# Fitting a nanobody to a mixed polar and nonpolar site on a cupin barrel

This site on an Actinomycetes Cupin 2 conserved barrel domain-containing protein interleaves acidic and basic side chains with hydrophobic patches and exposed backbone. A binder must cover the nonpolar surface while compensating polar groups for the water they lose.

Target sequence: MTADSEADGALPRKLGNTAELTAAPIETADVAWKLELGDRHLDSNLIRLAPHGSIAAHTGGEVDVLVHVLAGSGTVGAESGDISVGAGDLLWLPRFSKRSFTAGEQGLSYLTVHTHREASLTIEPFDGDRGR

Starting nanobody (VHH) sequence: QVQLQESGGGLVQPGGSLRLSCAASGFTFSEYYMYWVRQAPEKGLEWVSTIDAVSFETDYKDSVKGRFTVSRDNAKNTLYLQMNSLKPEDAAQYYCATWIREGRKVIFYRGQGTQVTVSS

Predicted starting complex, target first:
């Protein structure tokens, strides 16, 4: 009977503390933390914007993104109009949506989570009349 | 007109390297996620790599991570794929691609592709 095989990535572990990861000031923007485990189903980033920092308008990729605002405040420019956000807010960014970010006077820190890509890219034509 | 034009494919030996380029026009390249996908004979399109429009964060299919590097030059409207340590299973037609929202539809665009062949 062998029992030694369970160490690889199968075990729960603490990845960090977001208050500690965001404690130092920044001049513009950074990725304060990124999920880097192998063999994973999720990707995650901790993004920080300095006061009045911004991310230019762009279209998201092929995955939906859940955002949790950790600290600060800001505005998300979206197709539906501007969305004010602050600490504690949850934000939904659907795949292919156009968005921008502008931090307020205290900056903006947020965590993103989305699926980790591994399968072949699927082109899903939508055909509302005959289900093709 | 959205246009994507790949180049840089060719024949290499296993372990060799190639650098693919993709010239883009007809859309605001700097606003869009860009993708490399590939297709081997009798297979569907397979995702290879993705690069964010503004942060330049990258992601890779696990089997190419550490060997392939995607990059972009938004001033030149050009996407690149550096492929190192090529293996026979990397042989495929390689396409650069993106999705563009046009009204309520999301349309997939890709170029004509460039062939990568890996053989001794």
């Amino acid at each position: 009977m062998t029992a030694d095989s369970e160490a690889d990535g199968a075990l729960p572990r603490k990845l960090g503390n977001t208050a500690e990861l965001t404690a130092a000031p920044i001049e513009t923007a950074d990725v304060a933390w990124k999920l880097e485990l192998g063999d994973r189903h999720l990707d995650s980033n901790l993004i920080r914007l300095a006061p009045h920092g911004s991310i230019a308008a762009h279209t998201g990729g092929e995955v939906d993104v859940l955002v949790h605002v950790l600290a600060g405040s800001g505005t998300v420019g979206a197709e539906s109009g501007d969305i004010s956000v602050g600490a504690g807010d949850l934000l939904w960014l659907p795949r292919f949506s156009k968005r921008s970010f502008t931090a307020g006077e205290q900056g903006l820190s947020y965590l993103t989570v989305h699926t980790h890509r591994e399968a072949s890219l699927t082109i899903e034509p939508f055909d509302g009349d005959r289900g093709r | 007109q959205v246009q994507l034009q790949e180049s840089g494919g060719g024949l290499v030996q296993p372990g060799g390297s190639l650098r693919l380029s993709c010239a883009a026009s007809g859309f605001t390249f700097s606003e869009y996620y860009m993708y490399w996908v590939r297709q081997a004979p009798e297979k569907g399109l397979e995702w290879v790599s993705t690069i964010d429009a503004v942060s330049f964060e990258t992601d890779y299919k696990d089997s190419v991570k550490g060997r392939f590097t995607v990059s972009r030059d938004n001033a030149k409207n050009t996407l690149y794929l550096q492929m190192n340590s090529l293996k026979p299973e990397d042989a495929a037609q390689y396409y650069c691609a993106t999705w563009i929202r046009e009204g309520r539809k999301v349309i997939f665009y890709r170029g004509q592709g460039t062939q990568v062949t890996v053989s001794s």

Numbering is sequential along each chain and follows no antibody scheme. All structures and outcomes here are computed predictions, untested by experiment.

## Y35N

Replacing Tyr35 in CDR1 with asparagine gives a poorer predicted binder than the starting design. The tyrosine lies against target Glu62 and hydrogen-bonds to its side chain and backbone. Asparagine is probably too short to do the same, although this variant cannot be placed reliably on the target.

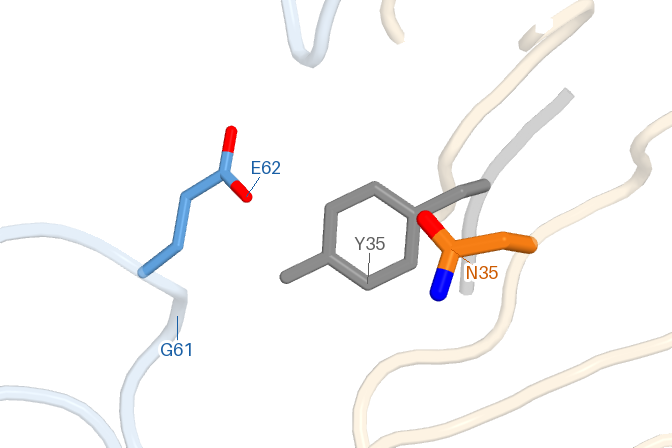
Y35N near target Gly61 and Glu62, with the old side chain gray, the new one orange and target residues blue. The close-ups each come from a single predicted structure, whose polar contacts are dashed; only those that persist from model to model count as bonds in the text.

## Y32W

With Y32W in CDR1, predicted affinity rises, and the variant becomes the running best. Either ring rests on target Thr59, but binder Glu31 now gains a hydrogen bond to that threonine and binder Tyr33 packs against it. A closer fit here may outweigh the loss of salt bridges to target Lys98 and Lys34.

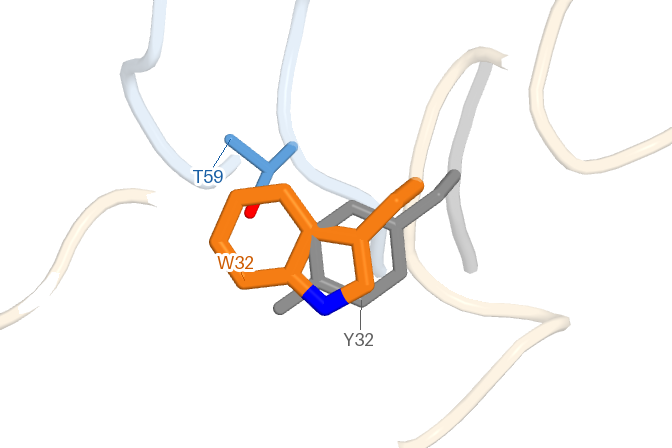
Y32W beside target Thr59.

## Y109A

The CDR3 replacement Y109A is predicted to destabilize the complex and is dropped. Neither side chain touches the target consistently, but binder Arg101 loses its salt bridge to target Glu79. The tyrosine may act indirectly, by supporting the loop's shape.

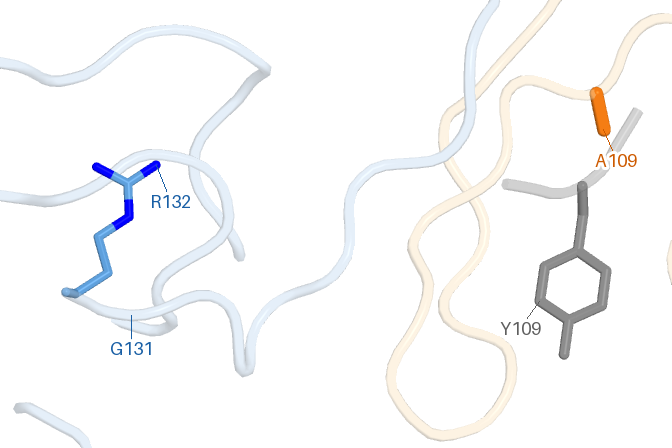
Y109A with target Gly131 and Arg132.

## T58V and F108L

Together, T58V in CDR2 and F108L in CDR3 improve the modelled interface, and both carry forward. Binder Thr58 only grazes target Lys34, whereas valine hydrogen-bonds to it through the backbone. Leucine at 108 trades phenylalanine's packing against target Ile123 for glancing contact with Ile123 and Phe126. Neither replacement can be credited alone.

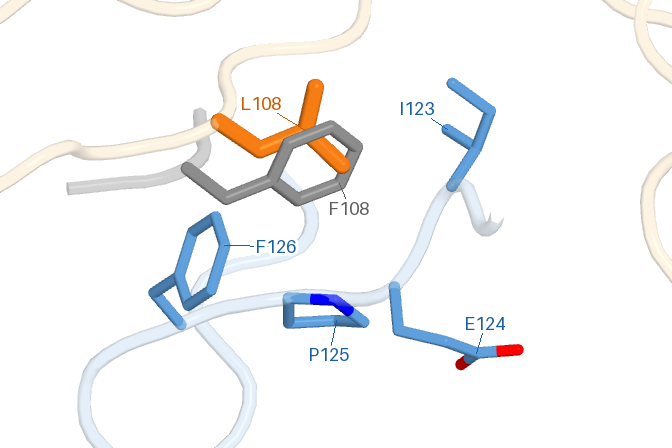
F108L alongside target Ile123, Glu124, Pro125 and Phe126.

## R101K and Y109D

When CDR3 takes both R101K and Y109D, predicted affinity falls. Binder Arg101 pairs with target Glu79 and hydrogen-bonds to the backbone of target Phe96. Lysine keeps the charge but holds neither partner, suggesting that the guanidinium's reach and geometry matter. A new salt bridge from binder Asp109 to target Arg130 does not rescue the pair.

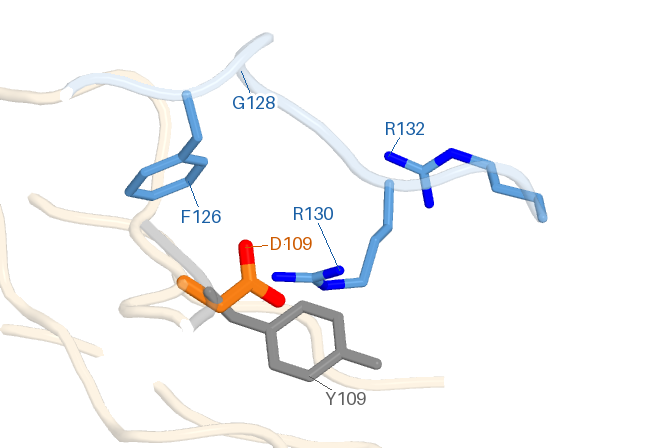
Y109D with target Phe126, Gly128, Arg130 and Arg132.

## F56A and D59K

Combining F56A and D59K in CDR2 gives a far poorer predicted binder. Binder Phe56 covers target Ala29, Val31, Ile47 and Ile55, while binder Asp59 pairs with target Lys34 and sits near the like-charged Asp43. Uncovering the hydrophobic patch and reversing the charge could both hurt, but the variant has no dependable binding geometry to inspect.

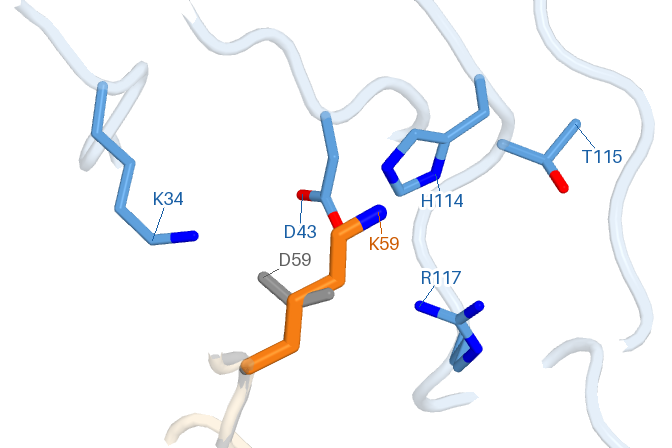
D59K, superimposed on the earlier design's pose, with target Lys34, Asp43, His114, Thr115 and Arg117.

## F56L

Predicted affinity increases with F56L, which joins the running best. Leucine keeps contact with target Ala29, Val31 and Ile47, gives up Ile55 and adds Asp30. A branched aliphatic side chain may fit these strand residues more comfortably than a flat ring, while still shielding them from water.

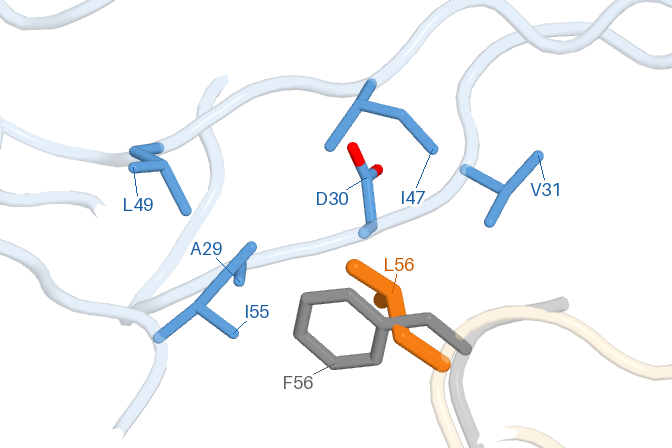
F56L among target Ala29, Asp30, Val31, Ile47, Leu49 and Ile55.

## L56M and Y109A

With L56M and Y109A, the modelled interface deteriorates sharply. Methionine keeps leucine's partners and also reaches target Ile55, but alanine forfeits the packing that binder Tyr109 now makes against target Arg130. The nanobody shifts, losing contacts with target Asn45, Glu118 and Asp39. Y109A alone is unfavorable in an earlier background, so it probably contributes; methionine's share is unknown.

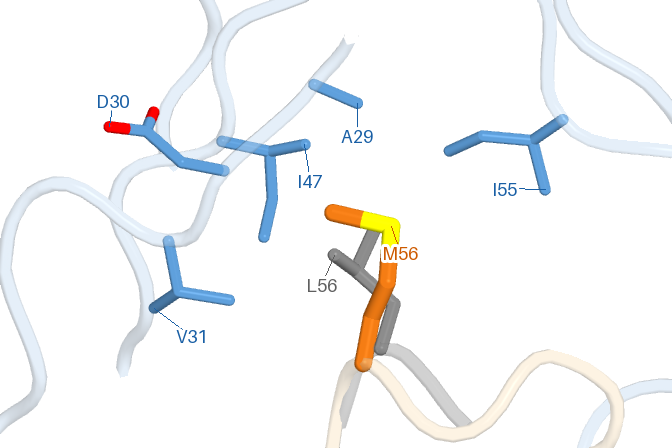
L56M among target Ala29, Asp30, Val31, Ile47 and Ile55.

## W32Y

The reversion W32Y leaves predicted affinity about the same, and tryptophan stays. Tyrosine still rests on target Thr59, although binder Glu31 loses a hydrogen bond there and its packing against target His58. Tryptophan's earlier advantage seems to depend on the surrounding sequence.

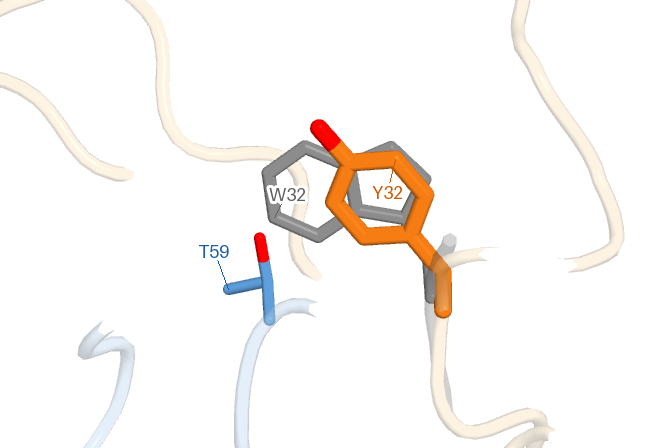
W32Y beside target Thr59.

## E57N

E57N in CDR2 makes no appreciable difference to predicted binding and is not kept. Glutamate lies against target Asn45, whereas asparagine hydrogen-bonds to target Lys34. The exchange appears roughly even, suggesting that the negative charge is dispensable here.

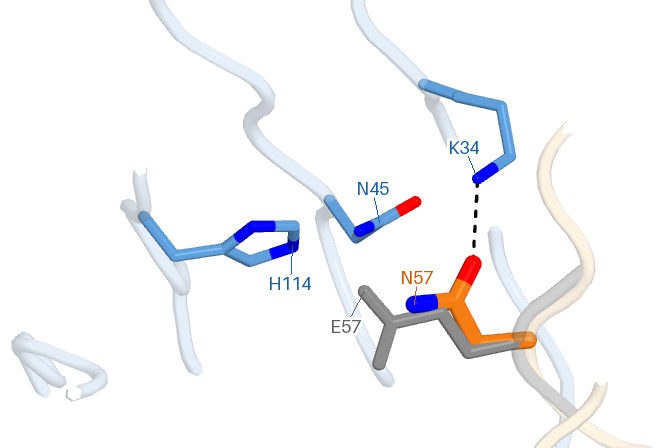
E57N with target Lys34, Asn45 and His114.

## L56F and D59Y

The pair L56F and D59Y is predicted to destabilize the complex. Binder Tyr59 packs against target Asp43, His114 and Arg117 and hydrogen-bonds to Asn45 and His114, but the salt bridges from binder Asp59 and Asp62 to target Arg40 disappear. Phenylalanine regains target Ile55, yet it is already the less favored residue at 56, so the tyrosine's own effect remains unclear.

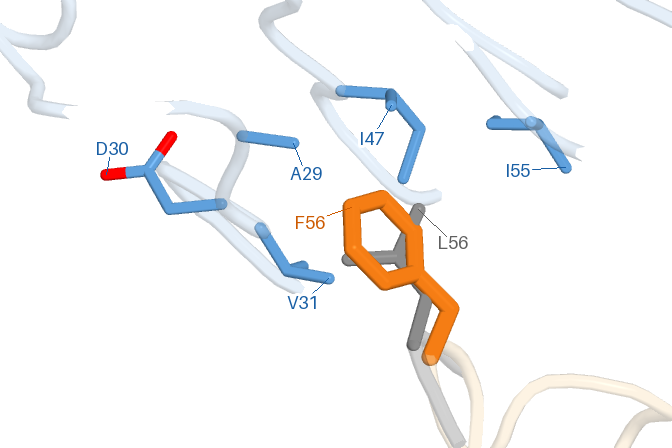
L56F among target Ala29, Asp30, Val31, Ile47 and Ile55.

## S30R and Y109T

With S30R in CDR1 and Y109T in CDR3, predicted affinity decreases. Neither serine nor arginine at 30 engages the target steadily, and threonine at 109 loses the contact with target Arg130. The nanobody moves, and its framework gives up contacts with target Arg117 and Glu118. Removing the ring is a plausible cause, but the replacements are not separated.

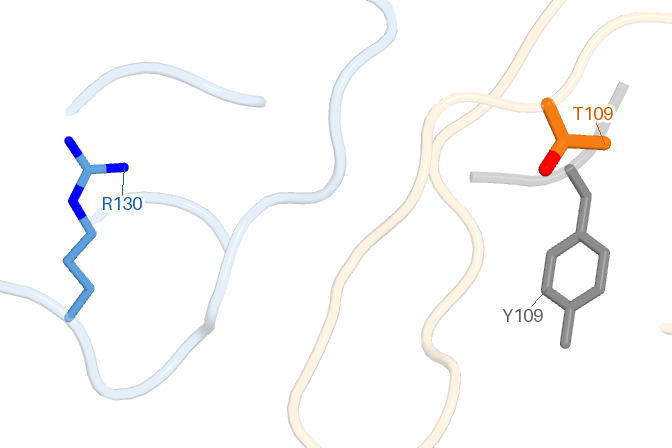
Y109T near target Arg130.

## S30A and V54L

S30A with V54L makes a poorer predicted binder. Position 30 again has no lasting partner. In CDR2, Val54 touches target Ile55, whereas leucine meets target Ala56, and binder Leu56 loses its hold on target Asp30, Val31 and Ile47. The larger side chain may be pushing its neighbor off the patch, though S30A could also contribute.

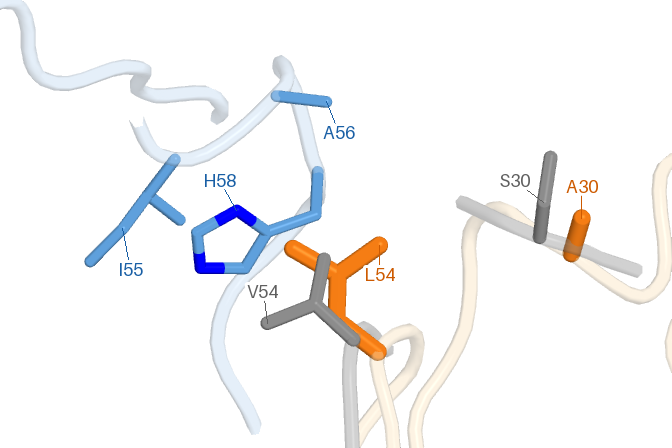
V54L and S30A with target Ile55, Ala56 and His58.

## Y109W

Y109W causes a steep fall in predicted affinity. The indole only brushes target Phe126 and does not reproduce tyrosine's packing against target Arg130. Binder Trp99 also loses target Leu121, and binder Arg101 its salt bridge to target Glu79. The bulkier ring seems to disturb CDR3 more widely, so being aromatic is not enough.

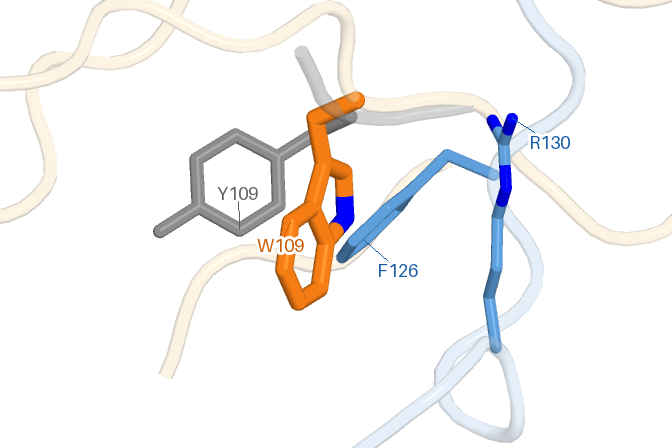
Y109W with target Phe126 and Arg130.

## E31Q

After E31Q in CDR1, predicted affinity is essentially unchanged, so glutamate remains. Glutamine preserves the main-chain hydrogen bond with target Thr59, but loses the additional bond to that residue and the packing against target His58. The backbone pairing may matter more than the side chain's charge.

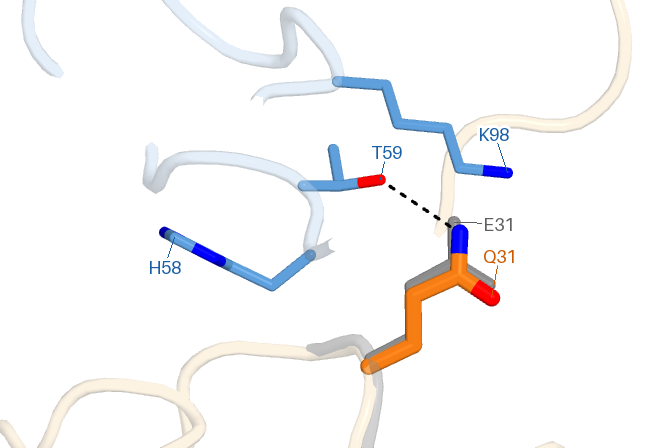
E31Q with target His58, Thr59 and Lys98.

## Y35I and R101F

Y35I and R101F together are predicted to destabilize the complex severely. Isoleucine at 35 has no hydroxyl to offer target Glu62 and loses touch with it. Phenylalanine at 101 cannot pair with target Glu79 or donate a side-chain hydrogen bond to target Phe96, which it merely skims. Both replacements remove partners of target carboxylates, and both may contribute.

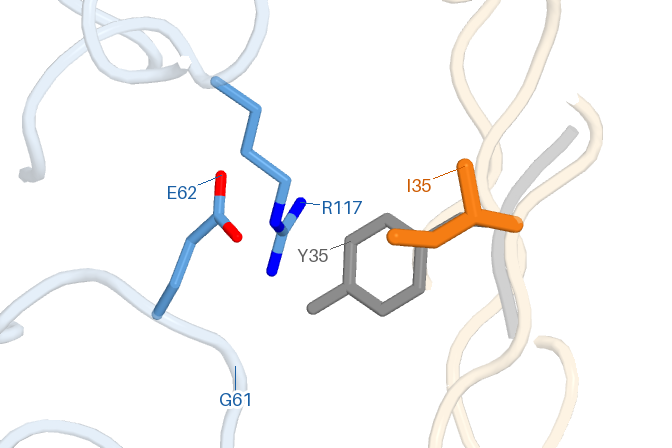
Y35I with target Gly61, Glu62 and Arg117.

## The design with Y32W, F56L, T58V and F108L

The best design overall carries Y32W, F56L, T58V and F108L, and is a far better predicted binder than the start.

Final sequence: QVQLQESGGGLVQPGGSLRLSCAASGFTFSEWYMYWVRQAPEKGLEWVSTIDAVSLEVDYKDSVKGRFTVSRDNAKNTLYLQMNSLKPEDAAQYYCATWIREGRKVILYRGQGTQVTVSS

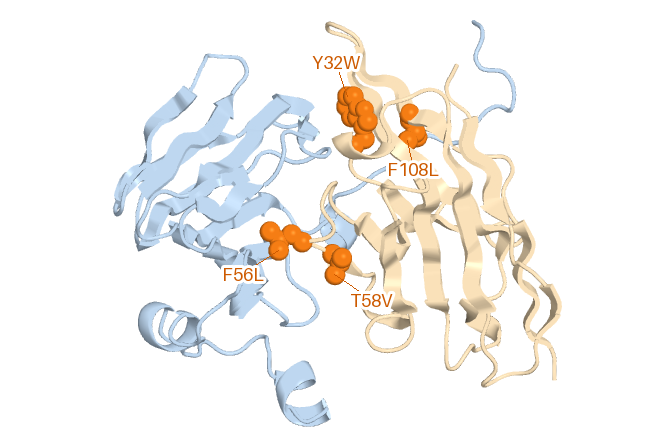
The final complex, with the target pale blue, the binder pale orange and side chains that differ from the start as orange spheres.

## What this target wants from a binder

The predictions favor long polar side chains opposite the target's carboxylates: binder Tyr35 for Glu62, and binder Arg101 for Glu79 and the Phe96 backbone. On the target's Ala29, Val31 and Ile47 patch, they prefer leucine to phenylalanine at binder position 56, with a compact Val54 nearby. They also favor tyrosine at 109, where every variant lacking it fares worse, perhaps because it supports CDR3 as well as meeting target Arg130.

Binder Trp47 and Trp99, never varied here, supply broad packing around target Leu121. Binder Asp59 and Asp62 complement target Arg40, while the binder's Val58 and Leu108 are supported only as a pair. Positions 31, 32 and 57 tolerate the conservative replacements tried.

The models argue against shortening Tyr35 and against shrinking or enlarging Tyr109. With less certainty, because the evidence comes from paired replacements, they also disfavor losing Arg101, cutting position 56 back to alanine, adding bulk at 54 or placing a positive charge at 59.